The starting design was an antibody Fv set against an ankyrin repeat domain-containing protein from Actinomycetes.

Target: MNSDLSPTHSAVELGNLVELHRLLLAGADVHEEHDGLTLLHAAVDAEIDSHTQTGKPLHVDATALLLAHGADPQRKSGGGSGVSAHHMAFVSGHWLACALFEAWTARSQSGS

Starting design: VH: EVQLQQSGAELVRPGALVKLSCKASGFTFTSFYMHWVKQRPEQGLEWIGRILPLSGRTIYDPKFQGKASITADTSSNTAYLQLSSLTSEDTAVYYCARSDFLSEIPGFDYWGQGTSVTVSS VL: DIQMTQSPASLSVSVGETVTITCRASENINNQLAWYQQKQGKSPQLLVYAASNLLDGVPSRFSGSGSGTQYSLKINSLQSEDFGNYYCQHFNLGSPSTFGGGTKLEIK

Predicted structure:
């Protein structure tokens, strides 16, 4: 584990949802980046890697929690020069995150 | 300038262990996947696995599980490939390469120069 | 693992000719395919990513196409510097990568 990771990035990487929720409620920036990686990108990447290497079912618990705290699936990494977490989910084959992001975005647009 | 500088050639005995290095410069090492690729003489390319240095997470081709171990040191911007229980089938050139975890270019855009490993009895 | 079948294994052609190299995936790879050139004694170099996108600096005589399980690299008006080995690759962030068996392009 990179010891320079922020507490919120570390919570995402370890799958510690209780701590992630606590930090976000305490005011952690849901859009923070570590070396260009947002929390949502980190969640999508960790979820697909776990599925690929272990064969365990794909899940979206960290991704969904971040959305609930205001993470934007269309926000591009690298301060805007990279790709969105939605794009990353699509190219990595994380279909469940894609489905969640599509439904989330549609609800947000209909409520404005 | 992006560079991937690999360690020098290795001549090793069967059953031994070797650790190859790939030092990165000119980019943010922690946010690129680092890959290792094997090429035996007169044969094609075989993907071994990759690491995300930021987290240390790895994925391996099943053929190399138990043979290969990939690590990264973020303080020195260096990725490593360790090969164990060497046999003549491990005689090959080993390349490191990067791919951009966070960009739209899905491919290995920069490669190291290769490290030759010769396993001789 | 997804299997990549590349053909032909070798070609002998003259400068100025047009060649097509093909790559078949064992299942739909959704354009997650790259092409590489490797000259004798050198590291591979990326030519095409995402099936059809030419990397900056690669001559326009190279082009990639295809979808689903069938992909091609086309080289129009071959130049002397184009001889060498070519490889396709299935590349996906979430899964193991697989290379095709390669194509050796030789001067006739």
């Amino acid at each position: 584990m990179n010891s320079d990771l922020s507490p919120t990035h570390s919570a995402v990487e370890l799958g510690n949802l209780v701590e992630l929720h606590r930090l976000l409620l305490a005011g952690a920036d849901v859009h923070e980046e570590h070396d260009g990686l947002t929390l949502l990108h980190a969640a999508v990447d960790a979820e697909i890697d776990s599925h690929t290497q272990t064969g365990k079912p794909l899940h979206v618990d960290a991704t969904a929690l971040l959305l609930a705290h205001g993470a934007d699936p269309q926000r591009k990494s690298g301060g805007g020069s990279g790709v969105s977490a939605h794009h990353m989910a699509f190219v990595s084959g994380h279909w469940l995150a894609c489905a969640l992001f599509e439904a989330w975005t549609a609800r947000s647009q209909s409520g404005s | 300038e992006v560079q991937l500088q690999q360690s020098g050639a290795e001549l090793v005995r069967p059953g031994a262990l070797v650790k190859l290095s790939c030092k990165a410069s000119g980019f943010t090492f922690t946010s690129f996947y680092m890959h290792w690729v094997k090429q035996r003489p007169e044969q094609g390319l075989e993907w071994i696995g990759r690491i995300l240095p930021l987290s240390g997470r790895t994925i391996y081709d099943p053929k190399f599980q138990g043979k290969a171990s990939i690590t990264a040191d973020t303080s020195s911007n260096t990725a490593y490939l360790q090969l164990s229980s060497l046999t003549s089938e491990d005689t090959a050139v080993y390349y490191c390469a990067r791919s951009d975890f966070l960009s739209e270019i899905p491919g290995f855009d920069y490669w190291g120069q290769g490290t030759s490993v010769t396993v001789s009895s | 693992d997804i299997q990549m079948t590349q053909s032909p294994a070798s070609l002998s052609v003259s400068v100025g000719e047009t060649v097509t190299i093909t790559c078949r995936a064992s299942e739909n790879i959704n354009n997650q395919l790259a092409w590489y050139q490797q000259k004798q004694g050198k590291s591979p170099q990326l030519l095409v990513y995402a099936a059809s996108n030419l990397l900056d600096g690669v001559p326009s005589r190279f082009s990639g196409s295809g979808s689903g399980t069938q992909y091609s690299l086309k080289i129009n008006s071959l130049q002397s510097e184009d001889f060498g080995n070519y490889y396709c690759q299935h590349f996906n962030l979430g899964s193991p990568s697989t290379f095709g068996g390669g194509t050796k392009l030789e001067i006739k």

Residues are numbered sequentially along each chain; those marked heavy or light belong to the antibody. Heavy R50 and R57 formed salt bridges within an acidic helical patch comprising target E13, D45 and D49. Heavy F101 and L102 lay against the target's L37 loop, while the light chain reached target T52, V91 and S92. All structures and binding effects here were computed, and none was tested experimentally.

## Candidate 1

Heavy S103T was combined with light N92L, L93Q and S95T. Light N92 had hydrogen-bonded to the target V91 backbone and, like light L93, rested on target S92; the serines had scarcely reached the target.

The complex was predicted to form far less readily. No reliable pose emerged, so the cause remained unclear.

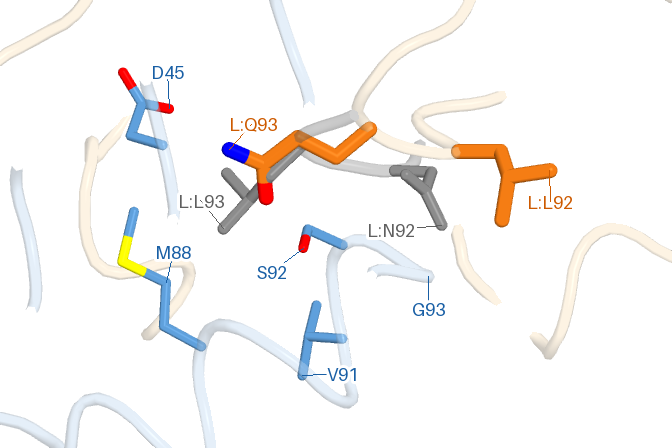
Light L93Q and N92L near target V91 and S92, with old side chains gray, new ones orange and target residues blue. Each close-up shows one of several predicted models, with close polar atoms joined by dashes; the discussion ignores those that don't recur across predictions.

## Candidate 2

Heavy P106F changed a CDR-H3 residue without steady target contact, and light L93A shortened the leucine lying on target S92.

Binding was predicted to be better, and this became the current lead. Heavy F106 packed against target V91, while light A93 only grazed the surface. The added hydrophobic contact may have helped, though neither mutation was tried alone.

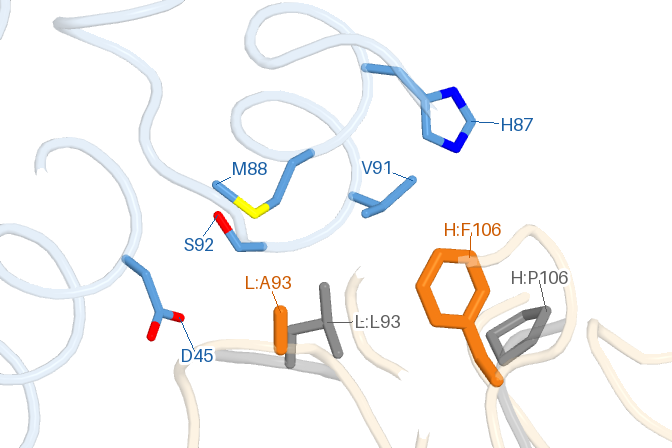
Light L93A and heavy P106F beside target M88, V91 and S92.

## Candidate 3

Heavy L102V came with light P96K. The leucine had contacted target L37, H41 and S77 and shared a backbone hydrogen bond with V83; the proline had rested on target T52.

For modeled binding, the pair was severely detrimental, leaving no credible pose. Valine's shorter reach or lysine's charge could have been responsible.

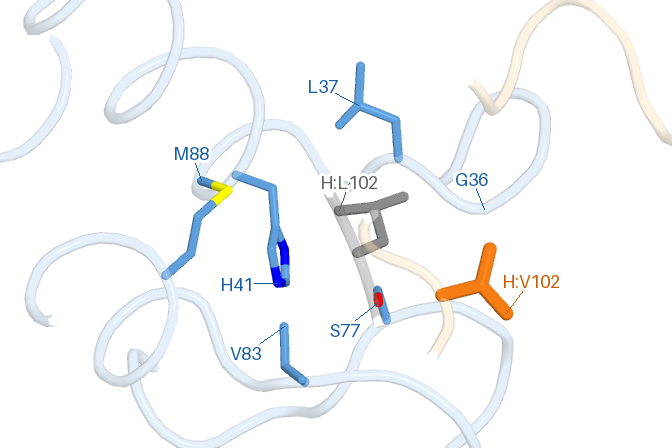
Heavy L102V, overlaid on the earlier pose, near target L37, H41 and V83.

## Candidate 4

Heavy T30H replaced a CDR-H1 threonine that hydrogen-bonded to target D35.

Predicted affinity fell sharply relative to the current lead, and the complex could not be placed confidently. The bulkier ring probably could not substitute for a small hydroxyl donor.

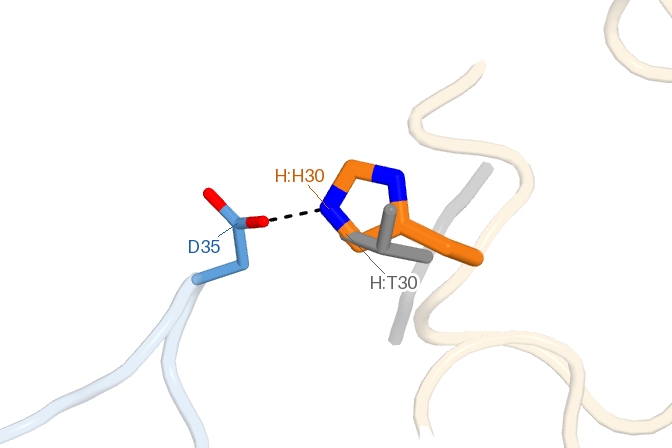
Heavy T30H beside target D35.

## Candidate 5

Heavy L54R altered a CDR-H2 leucine that lay against target L5, H34 and L37.

In silico, affinity improved, making this the current lead. The arginine kept the L37 contact, formed a salt bridge with target E13, and hydrogen-bonded to H9 and the backbones of N2 and H34. Heavy T28 lost its contact with target D35. Arginine apparently suited this site because its stem could pack while its charged tip reached polar partners.

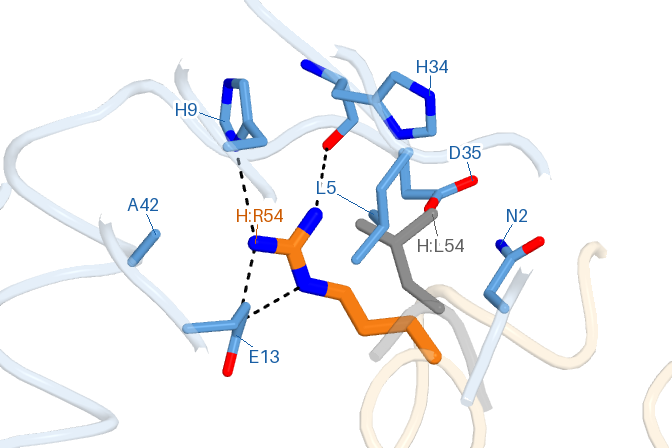
Heavy L54R among target N2, H9, E13 and H34.

## Candidate 6

Light N92L was made alone, at a CDR-L3 asparagine that now rested on target S92.

The complex was expected to form much less readily. The leucine found no steady contact, and heavy L102 lost its hold on target S77 and V83. A larger, nonpolar residue seemed to suit this edge poorly, perhaps shifting the whole Fv.

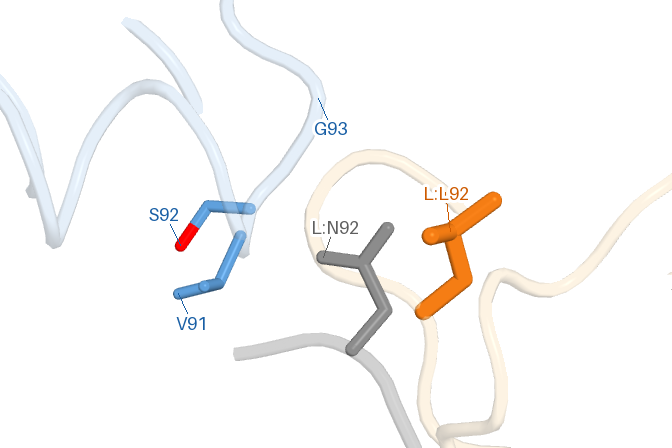
Light N92L near target V91 and S92.

## Candidate 7

This candidate carried heavy Y33F, L52M, F101W and E104P. Heavy Y33 had hydrogen-bonded to target D45, and heavy F101 had packed against target L37, D45 and M88. The other two had made only glancing contact.

Binding was computed to be far poorer, with no dependable pose. Removing the hydroxyl that served D45, enlarging the ring or stiffening CDR-H3 might each have contributed.

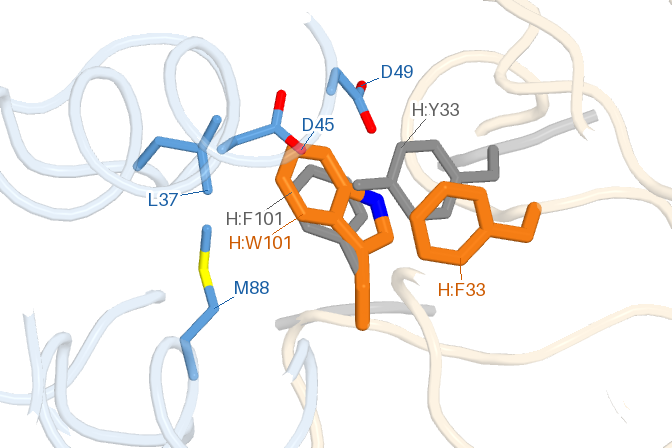
Heavy F101W and Y33F near target L37, D45 and M88.

## Candidate 8

Heavy T58L changed a residue that grazed target Q53, and light Q32F one that lay on target V91.

The pair was detrimental to predicted binding. Heavy L58 remained peripheral. Light F32 packed on target F90 and V91, but heavy L102 lost target S77, a loss that may have outweighed the aromatic contact.

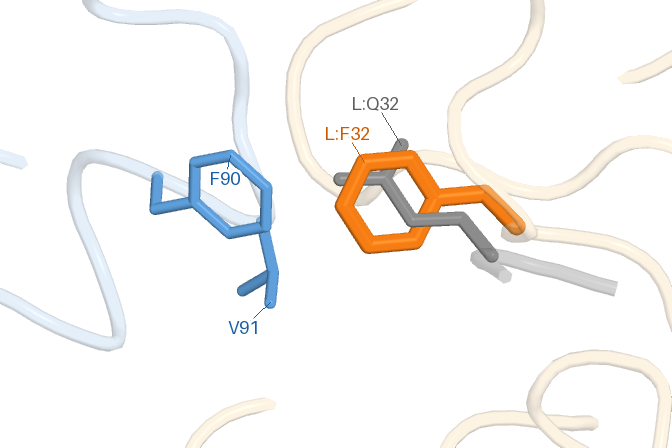
Light Q32F against target F90 and V91.

## Candidate 9

Heavy I59N, F101H and E104I accompanied light Q32M. Heavy I59 had covered target D49, T52 and Q53, and heavy F101 had spanned L37, D45 and M88. Heavy E104 had brushed target V83, and light Q32 had rested on V91.

Modeled affinity decreased greatly. Heavy N59 traded packing for hydrogen bonds, heavy H101 retained only target L37, and heavy L102 lost its backbone bonds to S77 and V83. The new polar contacts apparently did not repay these losses.

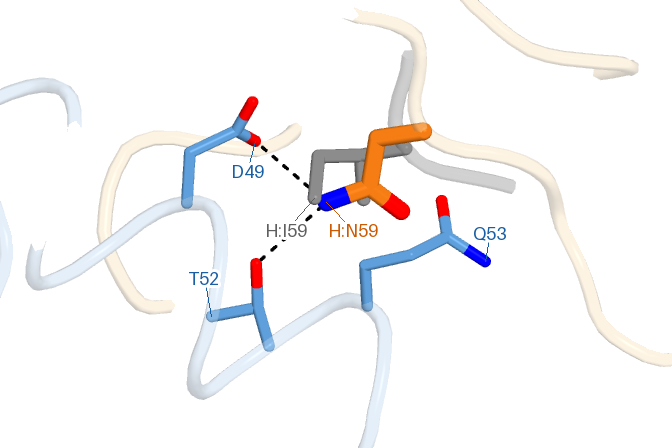
Heavy I59N beside target D49, T52 and Q53.

## Candidate 10

The mutations were heavy R50Y, R54P, S55T and S103N. The arginines had formed salt bridges with target D49 and E13, respectively; heavy S55 had lain against target E13, and heavy S103 had skimmed V83.

In silico, affinity declined steeply, and no convincing pose remained. Removing two positive charges opposite an acidic surface was a plausible cause.

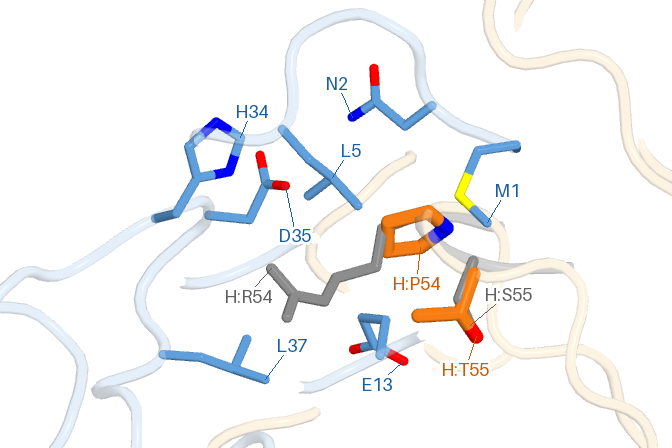
Heavy R54P and S55T, overlaid on the earlier pose, near target N2, E13 and H34.

## Candidate 11

Heavy F29S replaced a CDR-H1 phenylalanine with no consistent target contact.

The complex was predicted to form far less readily. The serine grazed target D35 and heavy F106 gained target H87, but heavy L102 lost its backbone bonds to S77 and V83. Phenylalanine here usually supports the loop from within, so the effect was probably indirect.

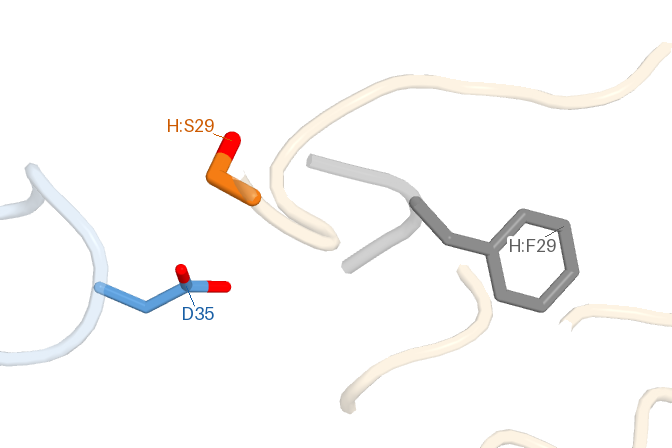
Heavy F29S near target D35, with the old binder overlaid on the new pose.

## Candidate 12

Heavy R57W was paired with heavy F101W. The arginine had bridged to target E13, D45 and D49 and packed on A46; the phenylalanine had covered target L37, D45 and M88.

Binding was expected to be much poorer, and the pose was unresolved. Tryptophan could not replace the arginine's charge, and either large ring may have crowded the interface.

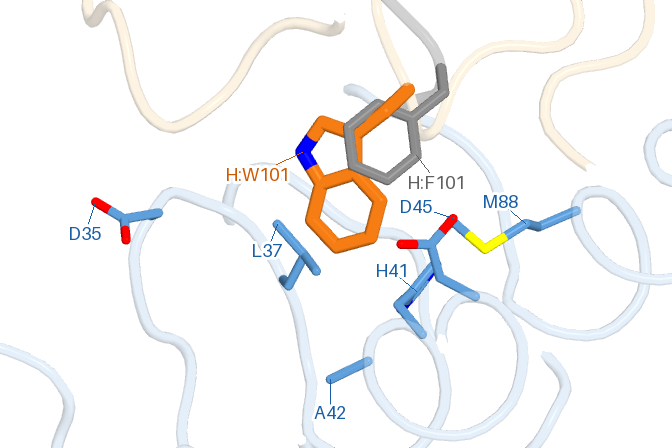
Heavy F101W, overlaid on the earlier pose, near target L37, D45 and M88.

## Candidate 13

Heavy S55V changed the serine lying against target E13, and light N30D an asparagine resting on target F90.

As far as modeled binding went, the combination was detrimental. The valine still touched E13, but the aspartate made no lasting contact. Losing a hydroxyl beside a carboxylate, or adding negative charge near an acidic target, could explain the result.

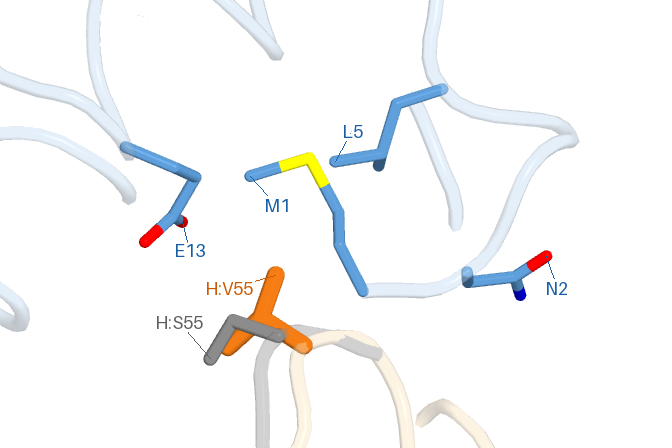
Heavy S55V near target L5 and E13.

## Candidate 14

Heavy S31K, L52H and F101K came with light S95Y. Heavy S31 had hydrogen-bonded to the target D35 backbone, heavy F101 had packed on target L37, D45 and M88, and the others had been marginal.

Predicted affinity decreased. Heavy K31 merely lay against D35, and heavy K101 kept only L37. Heavy R54 gained a salt bridge to target D4 but lost its bonds to E13 and H9, while heavy L102 lost its bond to S77. Extra positive charge alone seemed insufficient.

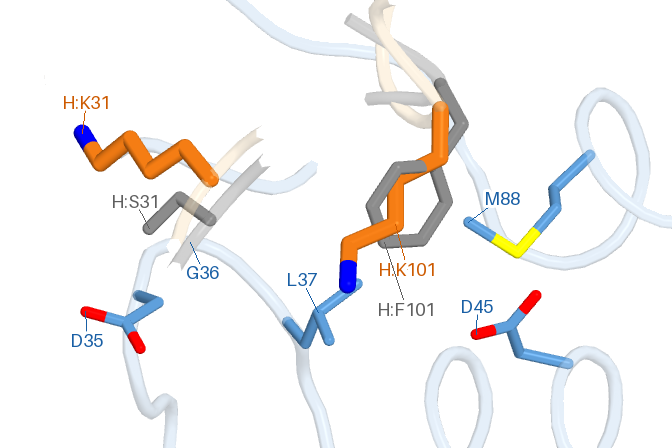
Heavy F101K and S31K near target D35, L37 and D45.

## Candidate 15

Heavy Y33K and S103T were combined with light N92T and P96L. Heavy Y33 had hydrogen-bonded to target D45, and light N92 had rested on target S92. Heavy S103 and light P96 had only brushed target V83 and T52, respectively.

In silico, affinity improved, and this became the current lead. Heavy K33 formed a salt bridge with D45 and light L96 packed on T52, although light G94 lost its backbone bond to T52. Both threonines made only faint contact. The salt bridge and firmer packing were plausible contributors, but neither was isolated.

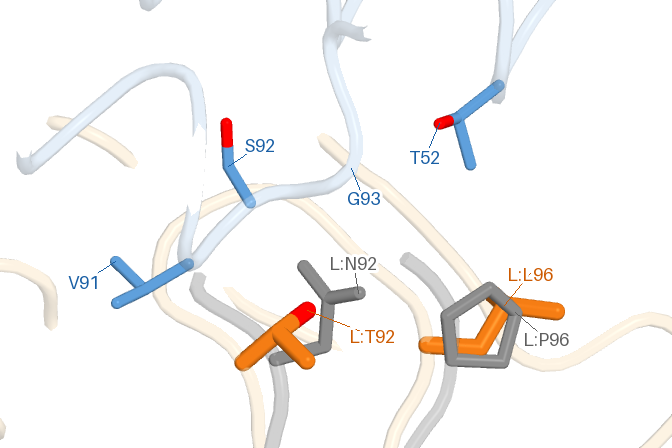
Light N92T and P96L near target T52, V91 and S92.

## Candidate 16

Heavy R57P replaced the arginine that engaged target E13, D45, A46 and D49.

The complex was predicted to form far less readily, with no trustworthy pose. Proline removed the charge and constrained the backbone, and either could have disrupted CDR-H2's hold.

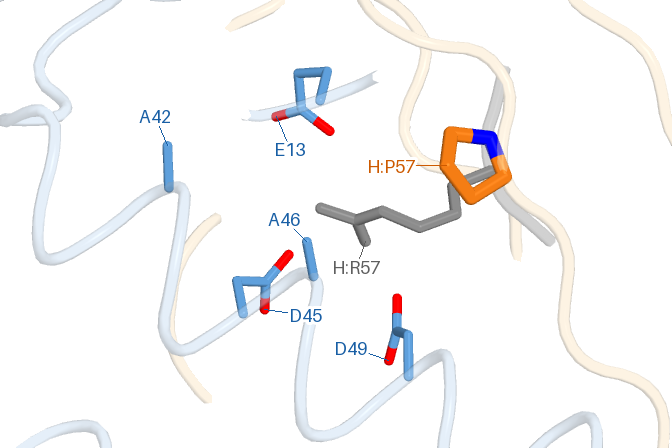
Heavy R57P, overlaid on the earlier pose, facing target E13, D45 and D49.

## The final design

Candidate 15 was best overall, with a confidently modeled interface and far better predicted binding than the start. It carried heavy Y33K, L54R, S103T and P106F, and light N92T, L93A and P96L.

Final design: VH: EVQLQQSGAELVRPGALVKLSCKASGFTFTSFKMHWVKQRPEQGLEWIGRILPRSGRTIYDPKFQGKASITADTSSNTAYLQLSSLTSEDTAVYYCARSDFLTEIFGFDYWGQGTSVTVSS VL: DIQMTQSPASLSVSVGETVTITCRASENINNQLAWYQQKQGKSPQLLVYAASNLLDGVPSRFSGSGSGTQYSLKINSLQSEDFGNYYCQHFTAGSLSTFGGGTKLEIK

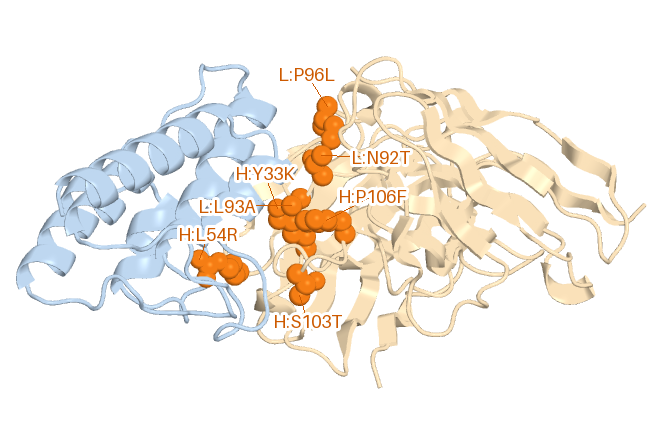
The final complex, with the target pale blue, the binder pale orange and changed side chains as orange spheres.

The predictions favored positive side chains at heavy 33, 50, 54 and 57, placed to meet target E13, D35, D45 and D49, with small hydroxyl residues at heavy 30, 31 and 55. They also favored hydrophobic packing: heavy F101 and L102 around target L37, heavy F106 on V91, and heavy I59 and light L96 on T52. Heavy L102's backbone bonds to target S77 and V83 appeared worth protecting, since several poorer candidates lost one or both.

Single mutations argued against histidine at heavy 30, serine in place of heavy F29, proline at heavy 57 and leucine at light 92, where the smaller, polar threonine was tolerated. Every candidate replacing heavy F101 also had poorer predicted binding, though always with other mutations present.